# A nanobody against small ribosomal subunit protein uS11

The starting design was a nanobody set against the β-strands of small ribosomal subunit protein uS11. Both chains are numbered sequentially, so antibody numbering schemes do not apply. All structures and binding effects here were computed, not measured.

Target: MISRLILHVLCTHNNTILSLTNYKGMILDWCSSGRSGFKCAKKSSTYAYQISTERICRKITSLGFKSIDVKIKGLGSGRDIVTRTILNMGISISSLSDITPTPHNGCRPKKKRRT

Starting design: QVQLVESGGGLVQAGGSLRLSCAASRSTFNIIFMGWYRQAPGKQRELVADIFGEDGTDYADSVKGRFTIARDNAKNTAYLQMNSLKPEDTAVYYCNAIYLGRELNELWGQGTQVTVSS

Predicted complex (target, then binder):
């Protein structure tokens, strides 16, 4: 029984993990930059976030959903890229939670990280 | 608090085998990823092998056919069987897990040294 979908996004130094669940936490699909066909030094790149997000969005659409909740945790620009990709795939975001620990004064532009 | 406990590292001769174990300290979390990374001196940490969900395994090209990852979900434990070890496999091996609580959380072990002598 699926009444609302939640996309959990974790951006780590070494990987990008996306997990699609219902509101009870049952995992419906998942993706990482490694399983999206990327290897090695590109796993936290802009492109890896986009491809991984597109795969999950195709699953969301295949389930007949037009909107989802998003929870993002992690460093850097992955929040913007994941969000933009979701919207470009025609899916509305009903809620967006950024659960990354926030420095008191620490919103500076994210630099591309070497892996 | 959840912790990862690693074991099984050590010194082994080239061509030998080791089995690494990584256990989560609590069994009640929904672990969606368990994996092994390694870091040799002067090199970046690299993903060696991982397991997603129940049976989705993936391996770095440099270890395919020699290393096997397995998971015992009842014990929240991952195993890395390392066969035909080479000196270039020498590194600190780190266990990594990602679990779903209210949100996704990442865990790292403290690392275990694997040294392969020629």
């Amino acid at each position: 029984m699926i009444s609302r979908l939640i996309l959990h996004v974790l951006c780590t130094h070494n990987n990008t993990i996306l997990s699609l669940t219902n509101y009870k936490g049952m995992i419906l699909d998942w993706c990482s930059s490694g399983r999206s066909g990327f290897k090695c030094a590109k796993k936290s790149s802009t492109y890896a976030y986009q491809i991984s997000t597109e795969r999950i969005c195709r699953k969301i659409t295949s389930l007949g959903f037009k909107s989802i909740d998003v929870k993002i945790k992690g460093l850097g620009s992955g929040r913007d890229i994941v969000t933009r990709t979701i919207l470009n795939m025609g899916i509305s975001i009903s809620s967006l939670s950024d659960i990354t620990p926030t420095p008191h004064n620490g919103c500076r532009p994210k630099k591309k990280r070497r892996t | 608090q959840v912790q990862l406990v690693e074991s099984g590292g050590g010194l082994v001769q080239a061509g030998g085998s080791l089995r690494l174990s990584c256990a989560a300290s609590r069994s009640t979390f929904n672990i969606i990823f368990m994996g092994w990374y390694r870091q040799a001196p002067g090199k970046q940490r690299e993903l060696v092998a991982d397991i997603f969900g129940e049976d989705g395994t993936d391996y770095a090209d440099s270890v395919k056919g020699r290393f096997t990852i397995a998971r015992d979900n009842a014990k929240n434990t991952a195993y890395l069987q390392m066969n035909s070890l080479k000196p270039e496999d020498t590194a600190v091996y780190y266990c990594n897990a990602i679990y779903l609580g209210r949100e996704l959380n990442e865990l790292w072990g403290q690392g275990t040294q694997v040294t392969v002598s020629s």

The binder's CDR3 lay across target His8, Leu10 and Ile17 and hydrogen-bonded to target Lys73. Phe33 in CDR1 also met target Ile17, while Phe52 in CDR2 reached target Trp30 and Arg35. Each design changed the binder and was compared with the reference, the best design up to that point.

## The loops over the target's strands

Design 1 changed Phe52 to Trp, Leu100 to Ile and Asn105 to Arg. These had contacted, respectively, the target's Ile17/Trp30 patch, His8 and Lys73. Its predicted affinity came out behind the starting design's, with no reliable pose. Arginine may have repelled target Lys73, though the changes were not tested separately.

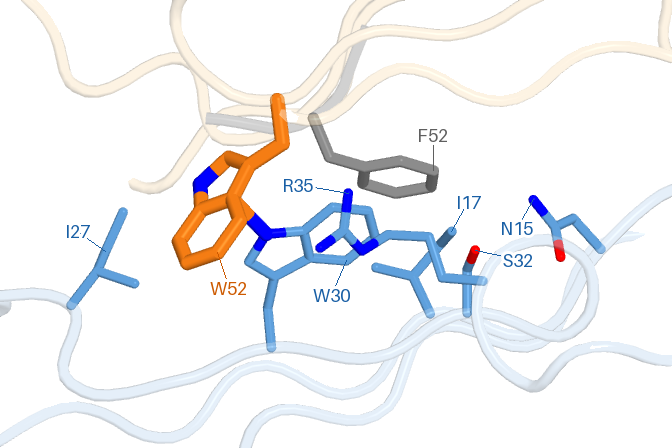
Phe52 to Trp near target Ile17, Trp30 and Arg35, with the old side chain gray, the new one orange and target residues blue. Throughout, dashed lines are the polar contacts of just the one model drawn; some don't hold up in repeat predictions, and the text doesn't count them.

Design 2 changed Ile32, Phe33, Glu103 and Glu106 to Leu. The first two had met target Ile17, Ile32 only lightly, and the glutamates had met target Ile99 and Thr12. The set was predicted to be detrimental, and no dependable pose emerged. Removing acids may have been costly against this lysine-rich target.

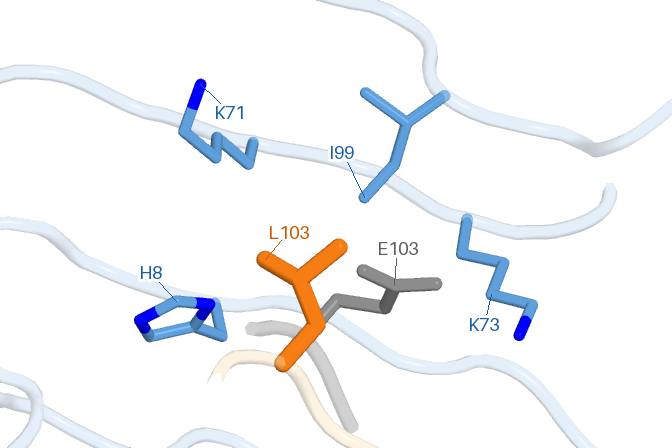
Glu103 to Leu beside target Lys71, Lys73 and Ile99.

Design 3 changed Asn30 to Tyr, Ile32 to Phe and Gly53 to Asp. Asn30 and Ile32 had only brushed the surface around target Ile27, and Gly53 had no lasting contact. Modelled affinity was higher, and this became the reference. Tyr30 rested on target Ile27 and Phe32 covered target Ser19, Ile27 and Trp30, while Asp53 stayed clear. The rings probably filled space that the smaller residues had left open.

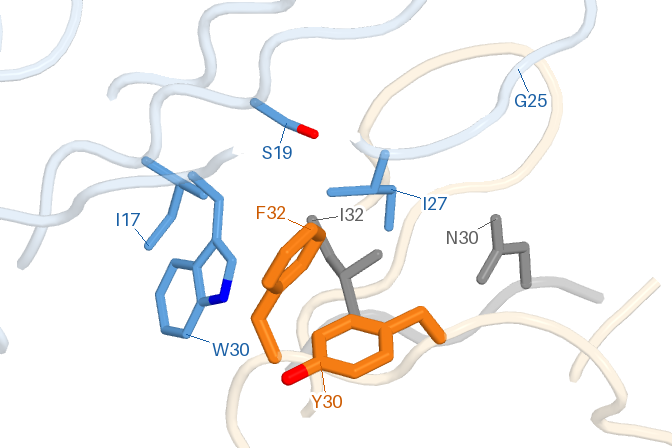
Ile32 to Phe and Asn30 to Tyr near target Ser19, Ile27 and Trp30.

## Position 32 and the flanking loops

Design 4 changed Phe32 to Leu, Asp58 to Pro and Glu103 to Gln. Phe32 had covered the target's Trp30 patch, and the acids had formed salt bridges with target Lys43 and Lys73, respectively. Predicted affinity came out far behind, with no credible pose. Losing both charge pairs along with the ring may explain it.

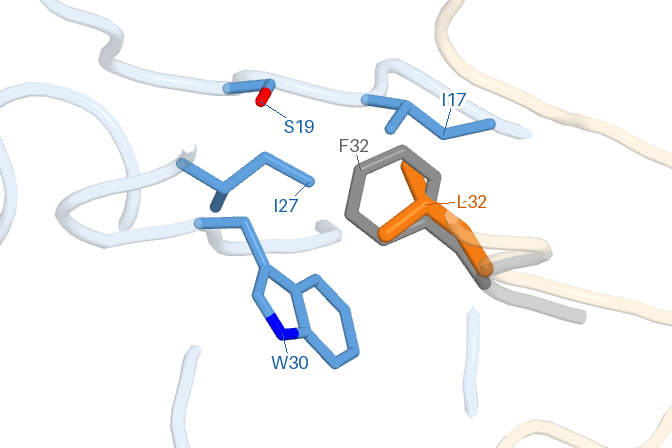
Phe32 to Leu near target Ser19, Ile27 and Trp30.

Design 5 changed Phe32 to His, Asp50 to Gln, Phe52 to Leu and Asp58 to Arg. Both rings had touched target Trp30; Asp58 had paired with target Lys43, which Asp50 only grazed. The predicted effect was about neutral, and the reference stayed. In a shifted pose, His32 hydrogen-bonded to target Ser19 and the new CDR2 residues gathered on target Phe38, perhaps offsetting the lost salt bridge.

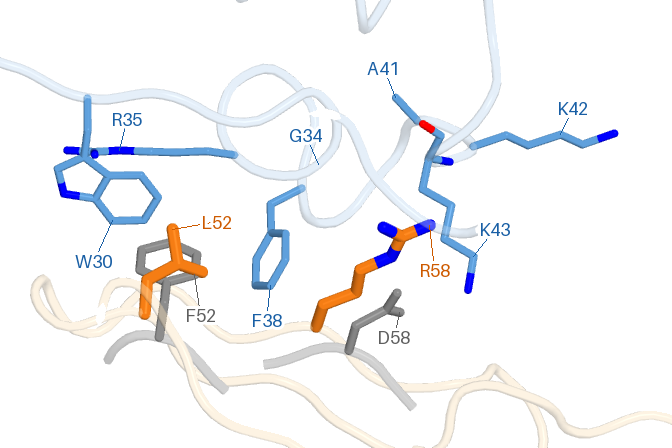
Asp58 to Arg and Phe52 to Leu near target Trp30, Phe38 and Lys43.

Design 6 changed Phe32 to Ala, Asp58 to Glu and Leu104 to Ile. Phe32 and Asp58 had sat as before, and Leu104 had lain on target His8, Val9, Leu10 and Ile17. Computed affinity was lower. Glu58 kept the salt bridge and Ile104 the strand contacts, but Ala32 reached only target Trp30 and binder Phe33 lost its contacts. Thinner CDR1 packing was a plausible cause.

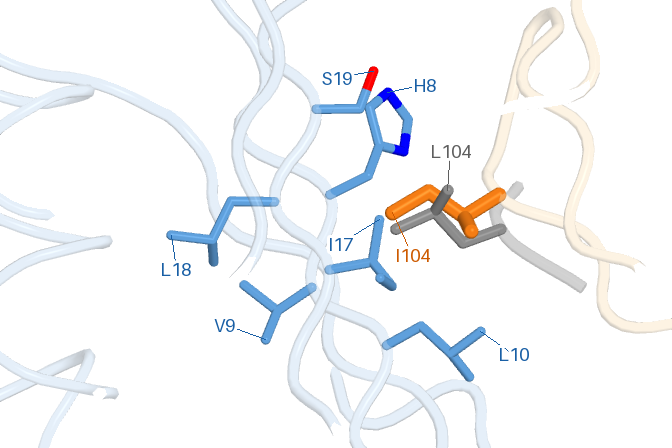
Leu104 to Ile against target His8, Val9, Leu10 and Ile17.

## CDR3 around target His8

Design 7 changed Phe32 to Ile, Leu100 to Thr and Leu104 to Thr. Phe32 and Leu100 had shared target Ile27, and both leucines had touched target His8. Predicted affinity came out roughly even, leaving the reference in place. The pose moved: Thr100 hydrogen-bonded to target Ser19, and binder Phe52 gained target Gly37 and Phe38. These contacts may have compensated for reduced packing at positions 32, 33 and 104.

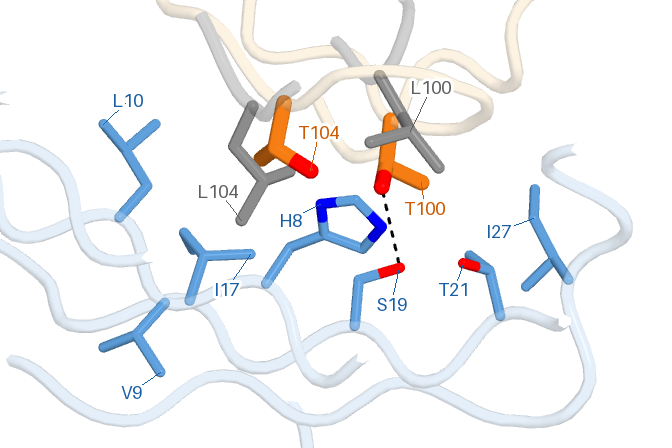
Leu104 to Thr and Leu100 to Thr near target Leu10, Ser19 and Ile27.

Design 8 changed Phe33 to Ile, Phe52 to Met and Leu100 to Phe. Both phenylalanines had contacted target Trp30, and Leu100 had lain on target His8 and Ile27. The combination was predicted to be beneficial and became the reference. Ile33 kept only target Ile17, Met52 added target Gly34, and Phe100 extended to target Thr21 and Gly25. The broad ring probably covered this surface better, although its share was not isolated.

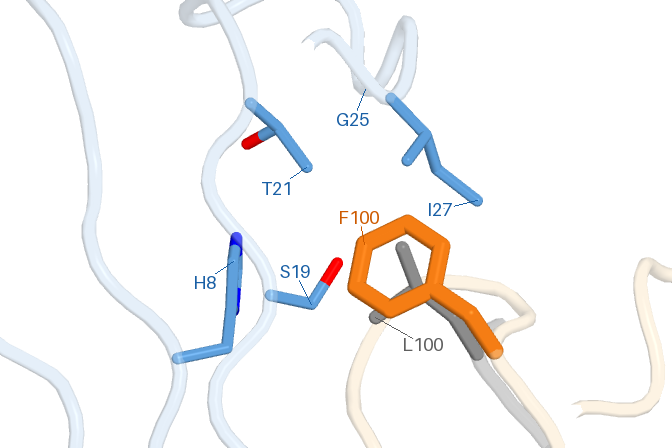
Leu100 to Phe among target His8, Thr21, Gly25 and Ile27.

## Around target Ile17

Design 9 changed Ile33 to Thr, Ile98 to Ser and Asn105 to Arg. Both isoleucines had rested on target Ile17, and Asn105 had bonded to target Lys73. Modelled affinity was much lower, and the pose was uncertain. Small polar side chains probably covered the hydrophobic patch poorly.

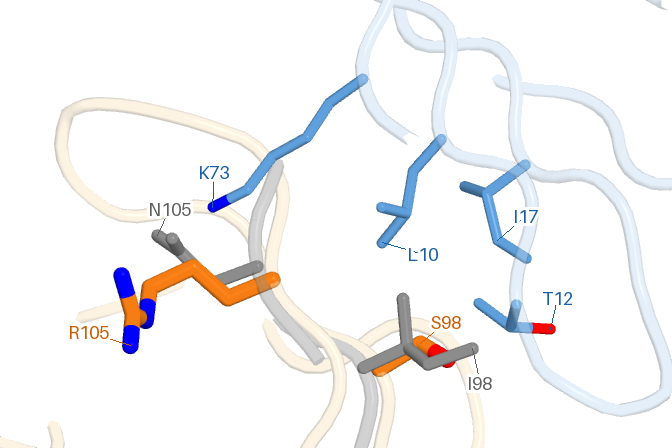
Ile98 to Ser and Asn105 to Arg near target Leu10, Ile17 and Lys73.

Design 10 changed Phe32 to Asn, Ile33 to His and Ile98 to Arg, all at positions touching target Ile17. Predicted affinity fell far behind, without a trustworthy pose. Burying polar and charged groups against an aliphatic side chain was likely expensive.

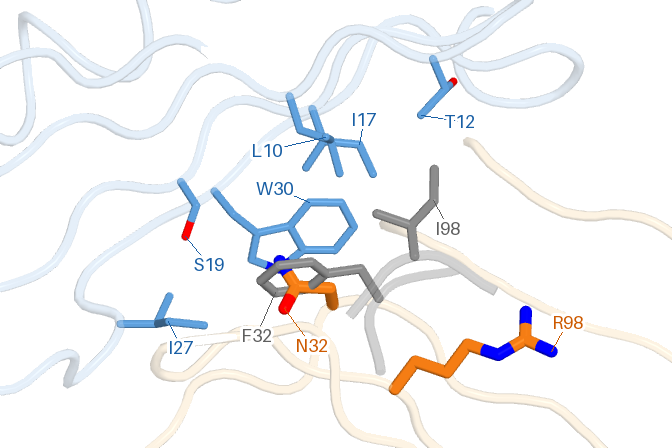
Phe32 to Asn and Ile98 to Arg around target Leu10, Ile17 and Trp30.

## The rim around target Ile27 and Cys40

Design 11 changed Phe32 to Leu, Ile33 to Pro, Asp58 to Thr and Phe100 to Tyr. The rings had flanked target Ile27, Ile33 had touched target Ile17, and Asp58 had held target Cys40 and Lys43. The set was predicted to be strongly detrimental, and no clear pose formed. Proline may have distorted CDR1, so this said little about Tyr100.

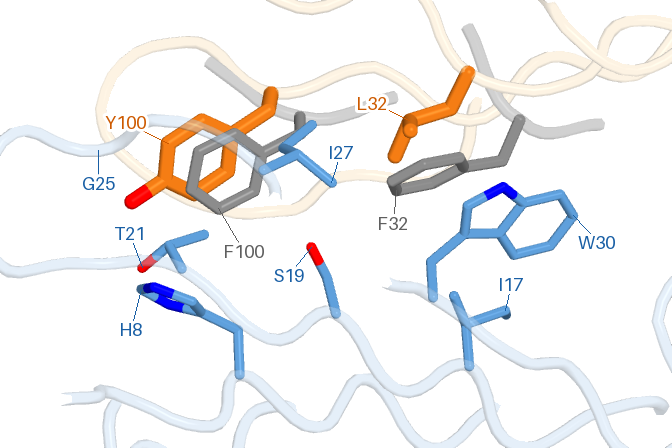
Phe100 to Tyr and Phe32 to Leu near target His8, Ile27 and Trp30.

Design 12 changed Phe32 to Asp, Asp58 to Val, Phe100 to Val and Asn105 to Arg. The rings had met target Ile27, and the polar residues target Lys43 and Lys73. Computed affinity was far lower, with no reliable placement. An acid on the hydrophobic patch and an arginine beside lysine were both plausible liabilities.

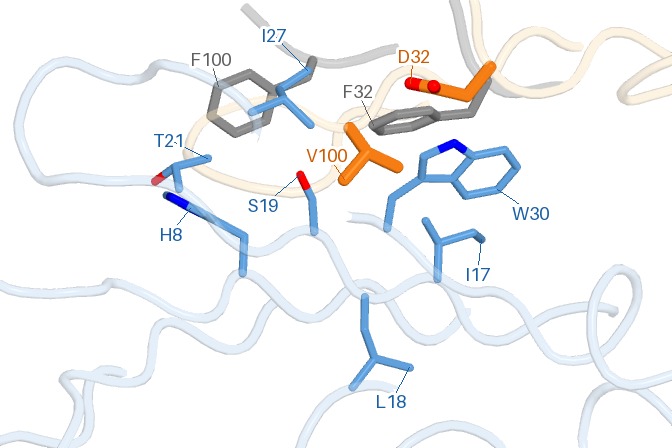
Phe100 to Val and Phe32 to Asp, laid onto the reference pose near target His8, Ile27 and Trp30.

Design 13 changed Phe32 to Tyr, Asp50 to Phe, Tyr59 to Phe and Phe100 to Ile. Besides the ring contacts with target Ile27, Asp50 had paired with target Lys43 and Tyr59 had skimmed target Cys40. Predicted affinity came out well behind. With no convincing pose, the contacts could not identify a cause.

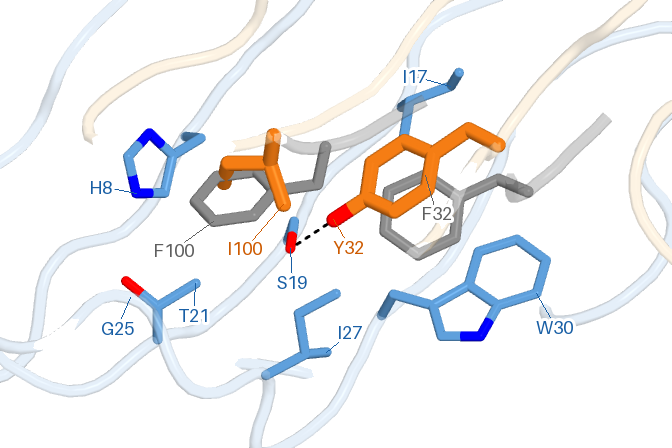
Phe32 to Tyr and Phe100 to Ile near target His8, Ser19 and Ile27.

## Target Lys73 and the central strands

Design 14 changed Asp50 to Ser, Thr57 to Lys, Glu103 to Ala and Leu104 to Asp. The acids had paired with target Lys43 and Lys73, Thr57 had made a backbone hydrogen bond with target Lys39, and Leu104 had covered the strands around target Leu10. The predicted effect was severely detrimental, and the pose was unresolved. Lost salt bridges and a charge on nonpolar surface probably both contributed.

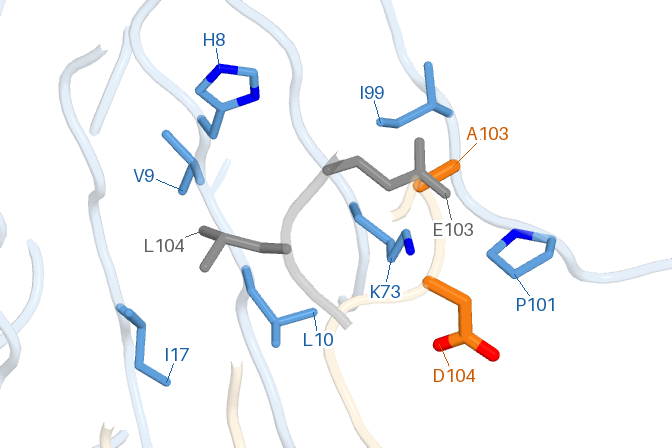
Leu104 to Asp and Glu103 to Ala, laid onto the reference pose near target Leu10, Ile17 and Lys73.

Design 15 changed Ile33 to Leu, Ile98 to Tyr and Glu103 to Asp. The isoleucines had shared target Ile17, and Glu103 had paired with target Lys73. Modelled affinity was much lower. Asp103 kept the salt bridge and Tyr98 bonded to target Asn15, but the binder shifted, Leu33 moved to target Trp30, and binder Phe32 left target Ser19. Tyrosine's bulk may have displaced the binder, though the contacts did not explain so large a drop.

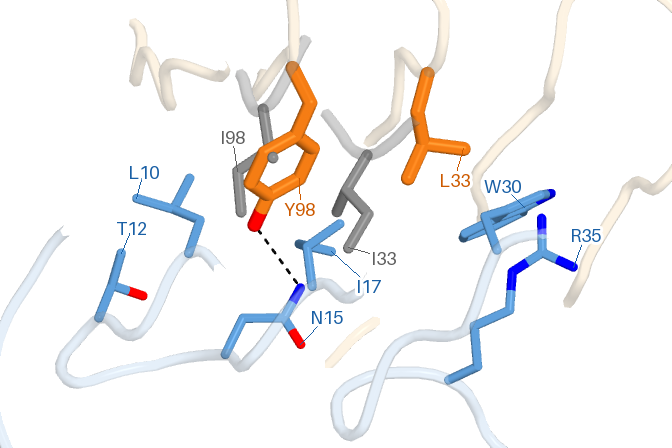
Ile98 to Tyr and Ile33 to Leu near target Asn15, Ile17 and Trp30.

Design 16 changed Phe29 to Ile, Phe32 to Tyr, Asp58 to Asn and Leu104 to Met. Phe29 had no stable contact, Phe32 and Leu104 had both reached target Ile17 and Ser19, and Asp58 had held target Cys40 and Lys43. Predicted affinity came out ahead, making this the reference. Tyr32 added a hydrogen bond to target Ser19, binder Tyr30 one to target Trp30, and Asn58 one to the backbone of target Arg35. Met104 kept leucine's contacts and Ile29 stayed clear. The new bonds may have outweighed the lost salt bridges to target Lys43. Tyr32 had also appeared in design 13, so its companion changes evidently mattered.

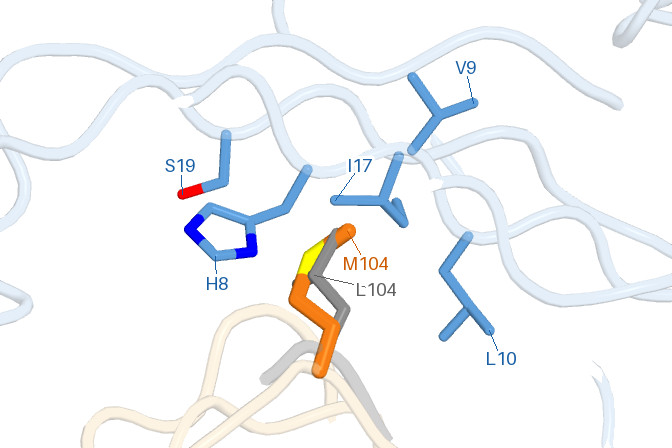
Leu104 to Met against target His8, Val9, Leu10, Ile17 and Ser19.

## Target Asn15 and Trp30

Design 17 changed Ile33 to Leu, Thr57 to Asn and Ile98 to Gly. Ile98 had rested on target Asn15 and Ile17, which Ile33 only grazed, and Thr57 had no persistent contact. The set was predicted to be highly detrimental, with no dependable pose. Glycine probably left a gap over target Ile17.

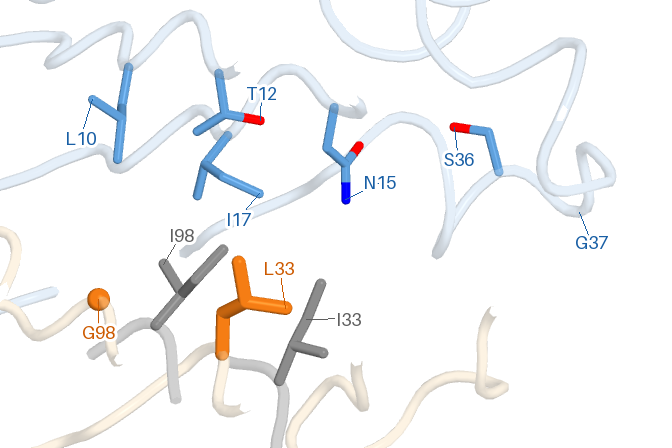
Ile98 to Gly and Ile33 to Leu near target Asn15 and Ile17.

Design 18 changed binder Tyr30 to Trp, Tyr32 to Gln, Ile98 to Phe and Asn105 to Leu. Tyr30, Tyr32 and Asn105 had hydrogen-bonded to target Trp30, Ser19 and Lys73, respectively, and Ile98 had covered target Ile17. Computed affinity was far lower, and the pose was indeterminate. Disrupted hydrogen bonds and crowding at position 98 were possible causes.

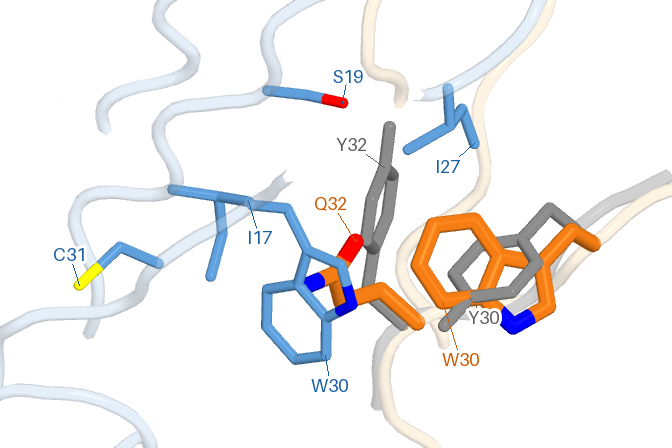
Binder Tyr32 to Gln and Tyr30 to Trp, laid onto the reference pose near target Ser19, Ile27 and Trp30.

## The whole interface

Design 16 was the best overall, carrying the changes from designs 3 and 8 beneath its own. It was predicted to bind far better than the start, with moderate confidence in its interface.

Final design: QVQLVESGGGLVQAGGSLRLSCAASRSTIYIYIMGWYRQAPGKQRELVADIMDEDGTNYADSVKGRFTIARDNAKNTAYLQMNSLKPEDTAVYYCNAIYFGREMNELWGQGTQVTVSS

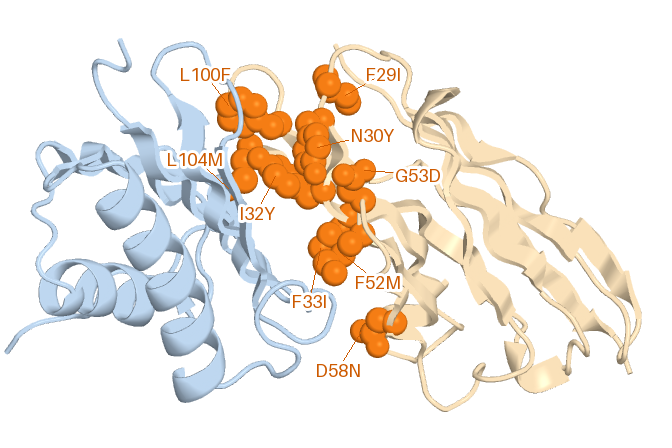
The final complex, with the target pale blue, the binder pale orange and side chains that differ from the start as orange spheres.

The predictions favored broad cover of the target's strands, edged with hydrogen bonds. That meant binder Tyr30 and Tyr32 over target Ile27 and Trp30, Phe100 between target His8 and Ile27, Ile98 on target Ile17, and a nonpolar residue such as Met or Leu at 104 over target Leu10. Target Lys73 suited binder Glu103 and Asn105, while CDR2 tolerated more variety and did not need its salt bridges to target Lys43.

Every design that replaced binder Ile98, Glu103 or Asn105 was predicted to bind less well, as was every design with Leu at 32 or 33, or a charge at 32 or 104. Because changes always came in groups, these are patterns and not proven single-residue effects. The predictions favored keeping those three CDR3 residues and avoiding charge over the hydrophobic center or arginine beside target Lys73.